Biochemist: The target is an HTH hxlR-type domain-containing protein from Vibrio: MDVNIKSPRIPINDTVALQQLERISTKWVTHILWHLDSSESARFGELQYSLNGISAKMLSHRLKMLEEIGWVWREQQPTIPVTVYYGLTKSGRVVANGLYRWIDHVVENEREPLLESN

The starting binder is a nanobody, numbered sequentially along its chain: EVQVVESGGGLVQPGGSLRLSCAASGFSLSDPDIRLGWYRQAPGNQHERVAIIGSRGRTNYPDSVKGRFTISRDNAKNTGYLQMNSLKSEDTAVYYCAAISVEYGLTYYWGQGTQVTVSS

Here is the predicted structure of the unmutated complex.
Amino acid sequence: MDVNIKSPRIPINDTVALQQLERISTKWVTHILWHLDSSESARFGELQYSLNGISAKMLSHRLKMLEEIGWVWREQQPTIPVTVYYGLTKSGRVVANGLYRWIDHVVENEREPLLESN
Amino acid sequence: EVQVVESGGGLVQPGGSLRLSCAASGFSLSDPDIRLGWYRQAPGNQHERVAIIGSRGRTNYPDSVKGRFTISRDNAKNTGYLQMNSLKSEDTAVYYCAAISVEYGLTYYWGQGTQVTVSS
């Protein structure tokens, strides 16, 4: 009896899935998503300070990419000097939540070995 | 439909206090994709943001009002607030509440505004 069963797993060569893997594998992307998820929003200088070692040029390029793919929003305020804030969209938060779950599991295993945690 | 409506504006003396309310309808302020902001506009100027509160309660203020203005919200009443203390004549403006959706970038839902006048 073959019922209308949907595949439980996306094929490994799915073009959209591979694109997402490339996006999160780009240097600094996951770190940016993590910091924006925890801070709700941040100014450019705050992000640069938190991301030890990132150049302003690299951070600007990454934020532009993330805005273009719809994971980050950008809000410019009419201050002197101009103030720009960044934060996660709903889609960006979905990605950050997945990273957060993964990191939580990894950190738990590193701190509390399975057999000797007692 | 999606709306916000401000109330609580009026005339107040320098040094006085005023509390503005922002009643939301057609959506929930408890939505994690919604931020709430207060903006003001004096004649001939662009909107200036004076307070913003994120879905998890983090707040931000420009230096011009920091320490004097406090944004808050009551998700059960679906209402936001701006407490304004130590008011100055330069705080005179039309104040607007904005609900800001971050679902697909930034989408602003503006109220009609409420006048605040600080004068002797």
């Amino acid at each position: 009896m073959d019922v209308n069963i949907k595949s439980p797993r996306i094929p490994i060569n799915d073009t959209v899935a591979l694109q997402q893997l490339e996006r999160i594998s780009t240097k600094w992307v996951t770190h940016i998503l993590w910091h924006l998820d925890s801070s709700e929003s941040a100014r450019f200088g705050e992000l640069q300070y938190s991301l030890n070692g990132i150049s302003a040029k690299m951070l600007s390029h990454r934020l532009k990419m993330l805005e273009e793919i719809g994971w980050v929003w950008r809000e410019q305020q009419p201050t002197i000097p101009v103030t720009v804030y960044y934060g996660l969209t709903k889609s960006g938060r979905v990605v950050a939540n997945g990273l957060y779950r993964w990191i939580d599991h990894v950190v738990e295993n590193e701190r509390e070995p399975l057999l000797e945690s007692n | 439909e999606v709306q916000v409506v401000e109330s609580g504006g009026g005339l107040v003396q320098p040094g006085g206090s005023l509390r503005l309310s922002c009643a939301a309808s057609g959506f929930s302020l408890s939505d994690p994709d919604i931020r709430l902001g207060w903006y003001r506009q004096a004649p001939g100027n662009q909107h200036e943001r004076v307070a913003i509160i994120g879905s998890r309660g983090r707040t931000n203020y420009p230096d011009s009002v920091k320490g004097r203005f406090t944004i808050s919200r009551d998700n059960a009443k679906n209402t936001g607030y701006l407490q304004m203390n130590s008011l100055k004549s330069e705080d005179t403006a039309v104040y607007y509440c904005a609900a800001i959706s971050v679902e697909y970038g930034l989408t602003y839902y503006w109220g009609q505004g409420t006048q605040v006048t600080v004068s002797s």

Structural biologist: All the structures and binding outcomes here are computed predictions, not measurements.

Biochemist: The first step is R56K/R58N/V102T. In the binder's CDR2, Arg56 and Arg58 hydrogen-bond to the target backbone at Asp37 and Ser39, respectively, and both touch Glu40. In CDR3, Val102 rests on target Trp73 and shares a backbone hydrogen bond with Lys90. Would the variant bind more weakly or more strongly?

Structural biologist: More strongly, by prediction, so it becomes the parent sequence, on which further mutations are made. Lys56 and Asn58 make fewer contacts than the arginines, while Thr102 keeps valine's and adds a hydrogen bond to target Arg93. That hydroxyl may help, but the three mutations aren't separated.

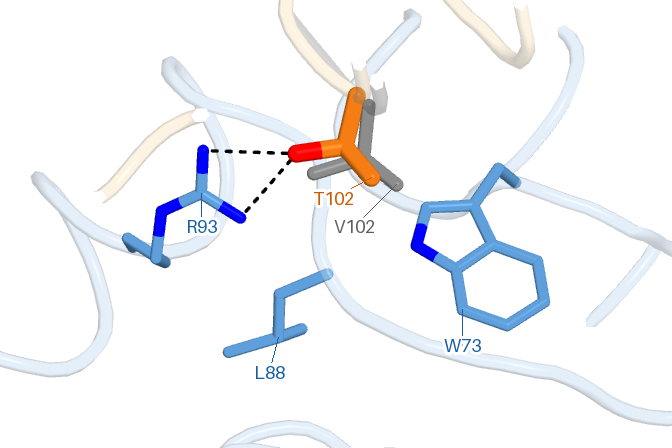
V102T beside target Trp73, Leu88 and Arg93, with the old side chain gray, the new one orange and target residues blue. Only one of the repeated predictions is pictured each time, with dashes for its possible hydrogen bonds; the text follows the consensus of the predictions, so the two can differ.

Biochemist: Binder Asn58 lies against target Glu40, Glu103 against Lys90, and Leu106 against Trp73 and Glu75. What is the expected outcome of N58D/E103P/L106I?

Structural biologist: Probably greatly diminished binding, with no reliable placement on the target. Asp58 might repel target Glu40, and Pro103 might distort CDR3, but neither can be singled out here.

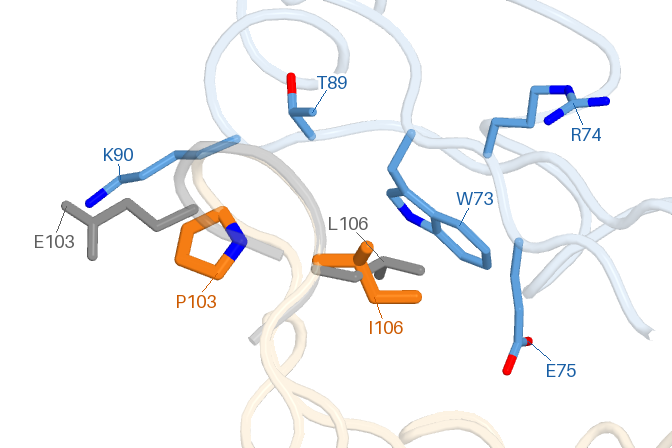
L106I and E103P near target Trp73, Glu75 and Lys90.

Biochemist: Asn60, in the binder's CDR2, only grazes target Ser41 and Tyr85. Is N60D an upgrade or a downgrade?

Structural biologist: A predicted upgrade, and it joins the parent sequence. Asp60 hydrogen-bonds to Ser41, and the binder's framework Tyr39 gains packing against target Glu75. The carboxylate may accept serine's hydrogen bond better than the similarly sized amide does.

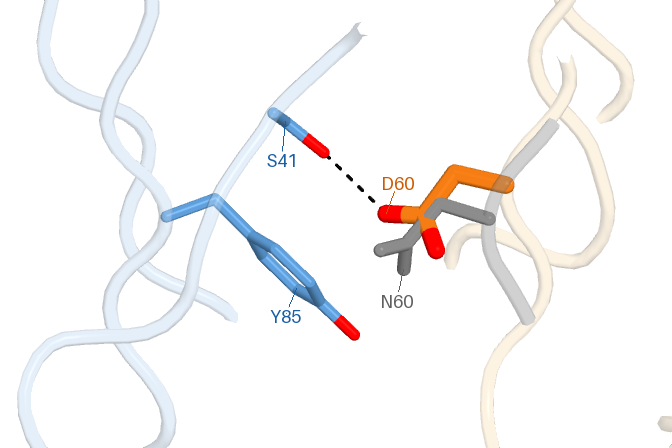
N60D with target Ser41 and Tyr85.

Biochemist: Binder Glu103 leans on target Lys90. Does E103D give better affinity than the parent sequence has?

Structural biologist: No, about equal predicted affinity, so Glu103 stays. The shorter aspartate keeps the charge but only brushes target Thr89, Lys90 and Ser91, suggesting that close side-chain packing here contributes little.

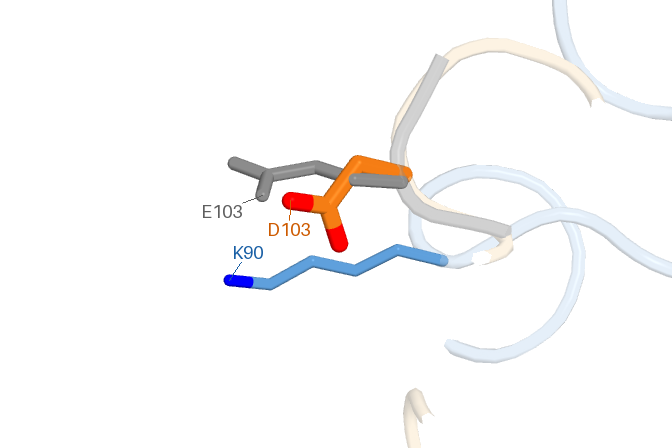
E103D beside target Lys90.

Biochemist: Next is P32F/N58D/L106V. Pro32, in CDR1, scarcely reaches target Arg93, while binder Asn58 touches Glu40 and Leu106 touches Trp73 and Glu75. Weaker binding, or stronger?

Structural biologist: Much weaker, the prediction says, and no convincing complex emerges. This is another heavy loss involving N58D, although a bulky Phe32 or a shortened side chain at 106 could also contribute.

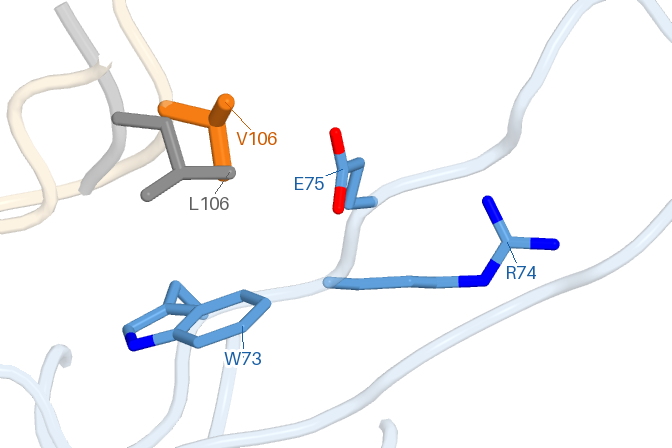
L106V with target Trp73, Arg74 and Glu75.

Biochemist: Binder Thr102 sits against target Trp73 and hydrogen-bonds to Arg93 and, backbone to backbone, Lys90. What should we expect from T102I?

Structural biologist: Probably diminished binding in the model. Ile102 keeps the Trp73 contact and the backbone bond, and even adds packing on target Thr89, but it has no hydroxyl for Arg93. Extra hydrophobic contact apparently doesn't repay that loss.

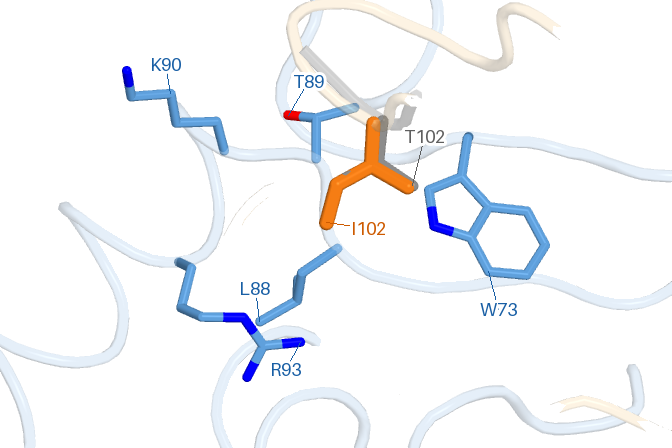
T102I among target Trp73, Thr89, Lys90 and Arg93.

Biochemist: T102E replaces the same threonine, by target Trp73 and Arg93, with an acid. Upgrade or downgrade?

Structural biologist: A large predicted downgrade, with no dependable binding orientation. Glutamate could in principle pair with Arg93, but it may be too long, or its charge too costly to bury beside Trp73.

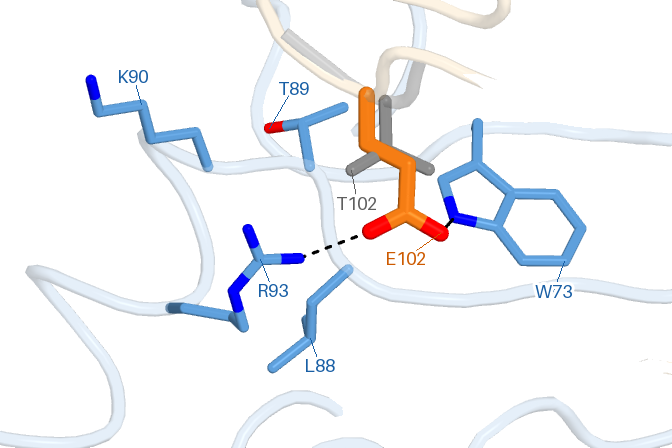
T102E among target Trp73, Lys90 and Arg93.

Biochemist: Binder Asp60 hydrogen-bonds to target Ser41. Does D60G improve affinity?

Structural biologist: No, predicted affinity is poorer. Gly60 makes no lasting contact with the target. Removing the side chain removes the hydrogen bond and may also loosen this end of CDR2.

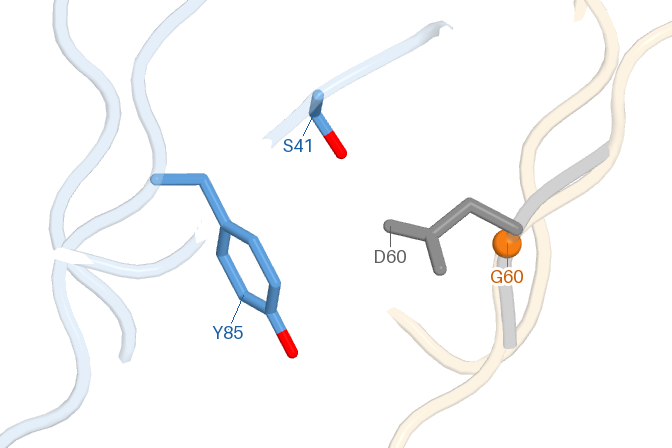
D60G with target Ser41 and Tyr85.

Biochemist: Now D33P/G54K/T102I. Asp33, in CDR1, forms salt bridges with target Lys90 and Arg93. Gly54, in CDR2, skims target Glu40, and binder Thr102 contacts Trp73, Lys90 and Arg93. Would this bind more weakly or more strongly?

Structural biologist: Far more weakly, as modelled, and its placement is uncertain. T102I is already unfavorable alone. Proline also removes the charge behind the salt bridges, and Lys54 may crowd CDR2, but their shares of the loss are unknown.

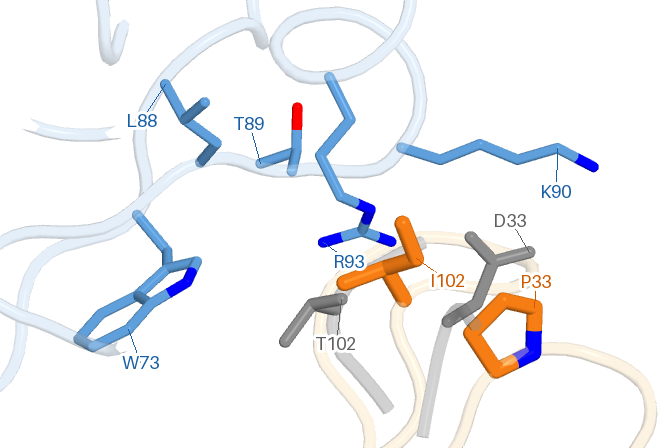
T102I and D33P, laid onto the parent sequence's pose, near target Trp73, Lys90 and Arg93.

Biochemist: What is the expected outcome of D60M, which swaps the binder's partner for target Ser41 for a long, nonpolar side chain?

Structural biologist: Binding is predicted to diminish. Met60 lies against target Glu40, Ser41 and Tyr85 without the hydrogen bond. Binder Arg49 also loses its bond to Ser41, and Tyr39 its packing on target Glu75. This polar patch seems to gain little from hydrophobic bulk.

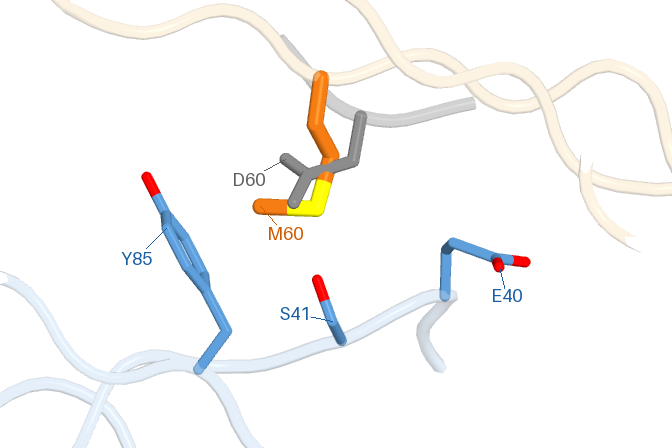
D60M with target Glu40, Ser41 and Tyr85.

Biochemist: And D60T, putting threonine in place of that aspartate bonded to target Ser41: upgrade or downgrade?

Structural biologist: Neither; a sideways move in predicted binding, so Asp60 stays. Thr60 rests against target Glu40, and binder Glu103 gains a salt bridge with Lys90. The Ser41 bond thus looks replaceable. A compact polar residue seems to suit position 60, though asparagine shows that not all do equally well.

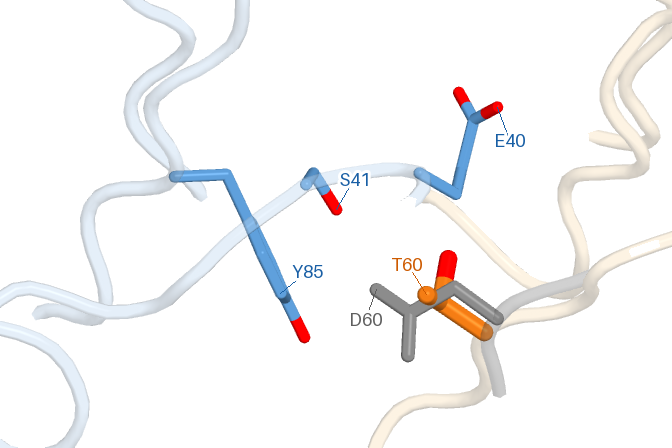
D60T with target Glu40, Ser41 and Tyr85.

Biochemist: Back to binder Thr102, with its contacts to target Trp73, Lys90 and Arg93. Does T102Y give better affinity?

Structural biologist: No, far poorer computed affinity, with no trustworthy bound arrangement. The aromatic ring is probably too large for the space threonine occupies.

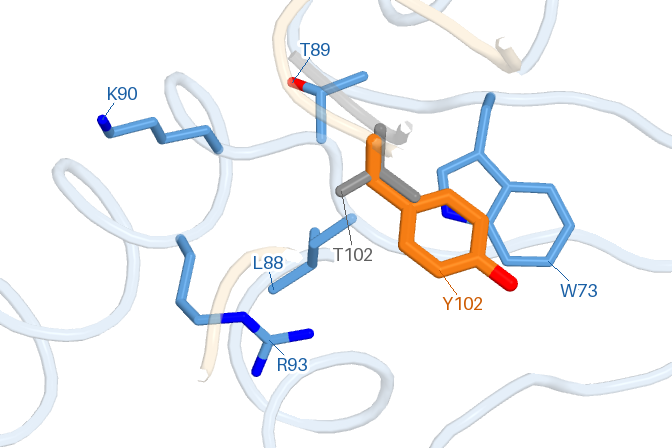
T102Y among target Trp73, Lys90 and Arg93.

Biochemist: Leu106, in CDR3, lies across target Trp73 and Glu75. Would L106P bind more weakly than the parent sequence, or more strongly?

Structural biologist: More strongly, the model suggests, and it is carried forward. Pro106 touches the same two residues, while contacts shift elsewhere. Binder Ser55 gains hydrogen bonds to target Glu40, and Lys56 gains one to the Asp37 backbone. Binder Arg35 loses its packing and salt bridge with Glu40, and Tyr39 its hydrogen bond to Glu75. Proline may stiffen CDR3 and reseat the binder, but its own contacts don't explain the gain.

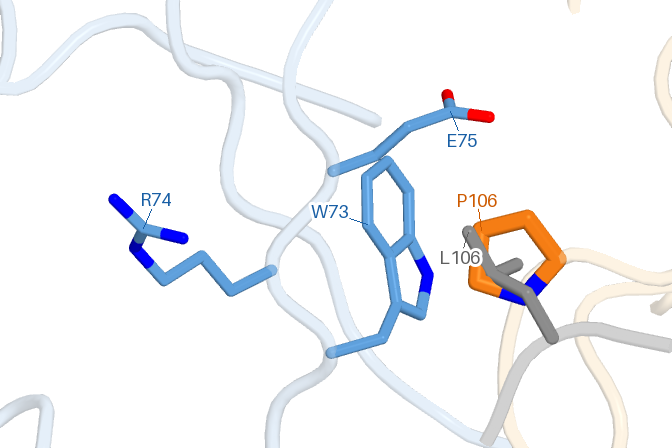
L106P with target Trp73, Arg74 and Glu75.

Biochemist: Binder Arg35 rests on target Trp73, Ser55 hydrogen-bonds to Glu40, and Lys56 contacts Glu40 and holds Asp37 through a salt bridge and a hydrogen bond. What is expected of R35V/S55Y/K56R?

Structural biologist: Sharply diminished binding is the prediction. Val35 loses steady contact with the target. Tyr55 and Arg56 keep their backbone bonds to Glu40, but serine's side-chain bond and the Asp37 contacts disappear, as does binder Pro106's packing on Glu75. New framework contacts with target Glu75 and Pro78 apparently can't compensate. No single mutation can be blamed.

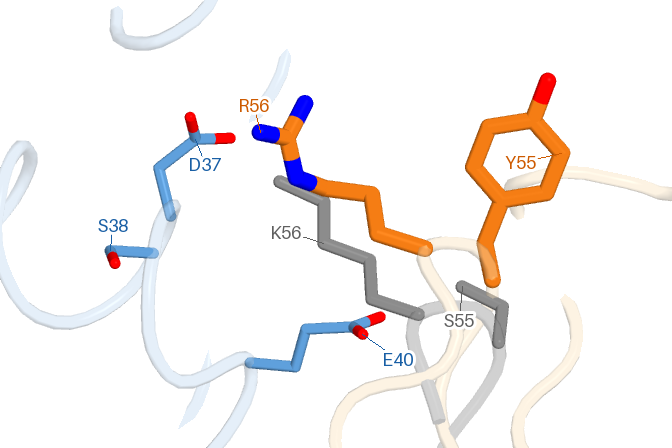
K56R and S55Y near target Asp37, Ser38 and Glu40.

Biochemist: In the current parent sequence, Asp33 touches target Lys90 and pairs with Arg93, Asp60 now hydrogen-bonds to target Tyr85, and CDR3's Tyr104 just reaches Thr89. Is D33N/D60L/Y104W an upgrade or a downgrade?

Structural biologist: A steep predicted downgrade, leaving no credible complex to inspect. Losing two carboxylates that have polar partners is a plausible cause, though the larger Trp104 may matter too.

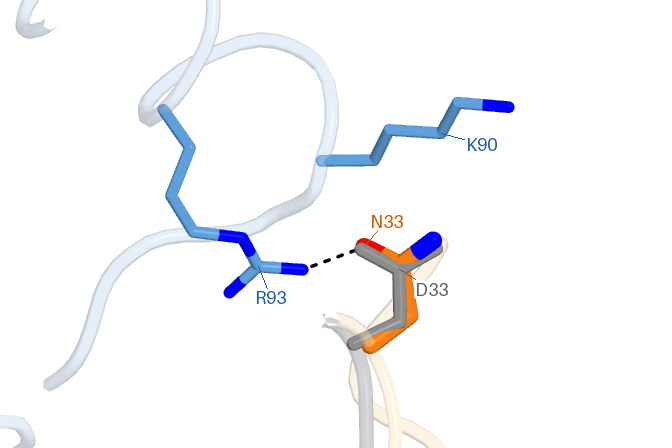
D33N beside target Lys90 and Arg93.

Biochemist: Binder Thr102 still touches target Trp73 and bonds to Arg93. Does T102A improve affinity?

Structural biologist: No, expected affinity is far poorer, and the binder can't be placed reliably. Alanine lacks both the hydroxyl and the branch that supplies packing. Alongside isoleucine, glutamate and tyrosine, this suggests that the site selects for both size and hydrogen bonding.

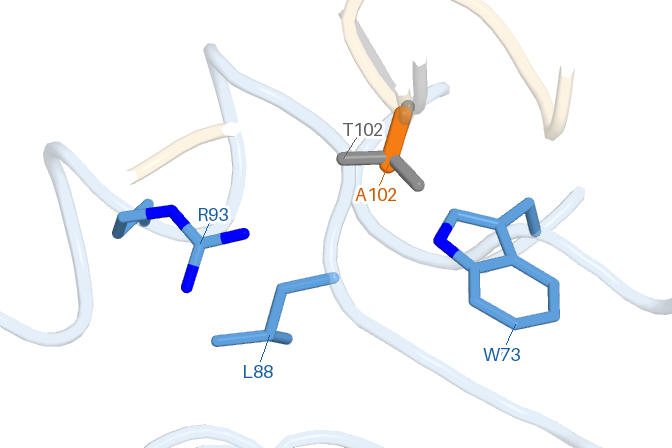
T102A with target Trp73, Leu88 and Arg93.

Biochemist: Take P32R/S55R/Y108E. Binder Pro32 is at the fringe of target Arg93, Ser55 bonds to Glu40, and CDR3's Tyr108 both packs against and hydrogen-bonds to Glu75. Weaker or stronger?

Structural biologist: Much weaker, by prediction, with no well-defined complex. Arg32 would sit near target Arg93 and Glu108 near target Glu75, so like charges may repel at both sites. Arg55 may also be too long to replace serine. These effects aren't separated.

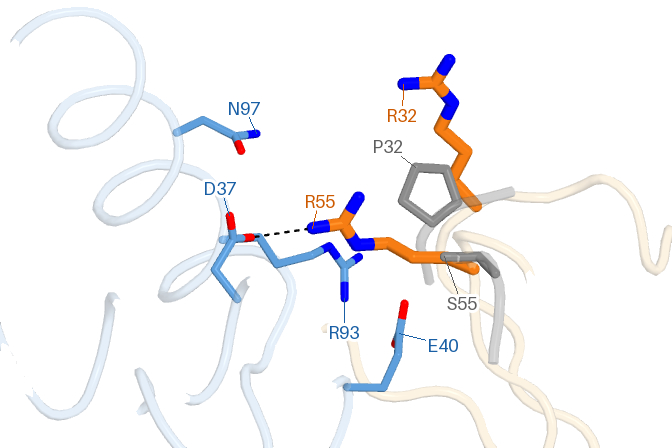
S55R and P32R with target Asp37, Glu40, Arg93 and Asn97.

Biochemist: Binder Asn58 now hydrogen-bonds to target Glu40 and the Ser38 backbone, and nestles against Ser39 and Glu40. What is the expected outcome of N58D alone?

Structural biologist: Greatly diminished predicted binding, without a reliable bound structure. Aspartate has nearly the same shape, but it lacks the amide's hydrogen-bond donor and brings a negative charge beside Glu40, which probably explains the loss. It could also account for the two earlier steps containing N58D, without clearing their other mutations.

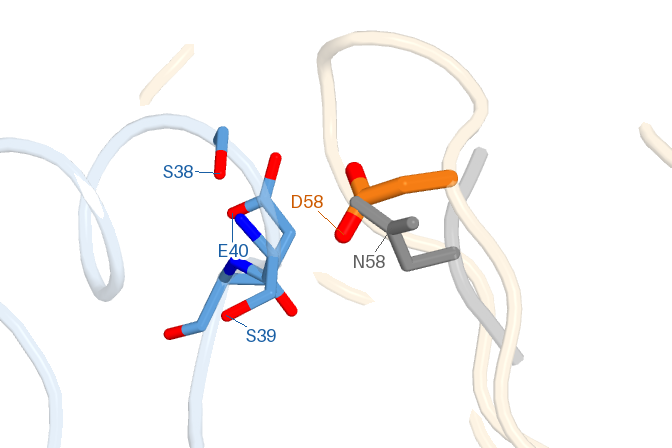
N58D beside target Ser38, Ser39 and Glu40.

Biochemist: Binder Asp33 lies against target Lys90 and forms a salt bridge with Arg93. Is D33L an upgrade or a downgrade?

Structural biologist: A large downgrade in modelled binding. Leu33 still touches Lys90, but the salt bridge is gone. Binder Thr102 also loses its hydrogen bond to Arg93, and Asn58 loses one to target Glu40. Asp33 may therefore both attract Arg93 and hold it in position for Thr102.

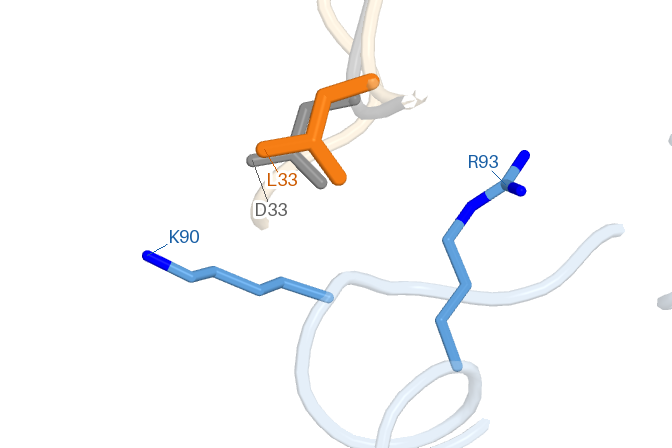
D33L beside target Lys90 and Arg93.

Biochemist: Which design comes out best overall?

Structural biologist: The one carrying R56K/R58N/N60D/V102T/L106P. It is predicted to bind far better than the starting nanobody, with moderate confidence in the modelled interface. Its sequence is: EVQVVESGGGLVQPGGSLRLSCAASGFSLSDPDIRLGWYRQAPGNQHERVAIIGSKGNTDYPDSVKGRFTISRDNAKNTGYLQMNSLKSEDTAVYYCAAISTEYGPTYYWGQGTQVTVSS

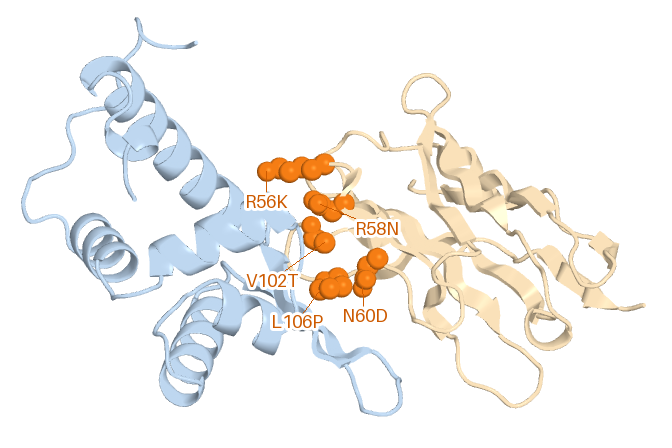
The whole final complex, with the target pale blue, the binder pale orange and side chains that differ from the start as orange spheres.

Biochemist: So what does this target want from a binder?

Structural biologist: The predictions favor matching three patches. At the target's basic Lys90 and Arg93, they favor aspartate at binder position 33 and threonine at 102, which bonds to Arg93 while resting on Trp73. Position 103 accepts either acidic residue.

Around target Trp73 and Glu75, they favor proline over leucine at binder position 106. Binder Arg35 packs against Trp73 and Tyr108 bonds to Glu75, though neither is mutated alone.

Along the acidic stretch from target Asp37 to Ser41, they favor CDR2 hydrogen-bond donors: Ser55, Lys56 and, with the clearest evidence, Asn58, supported by backbone bonds from positions 55 to 58 to Glu40. Nearby, binder position 60 does best with aspartate or threonine.

The predictions argue against an acid at 58, a hydrophobic replacement for Asp33, glycine or methionine at 60, and smaller, bulkier or acidic replacements for Thr102. On this surface, they generally prefer a well-placed polar group to added nonpolar contact.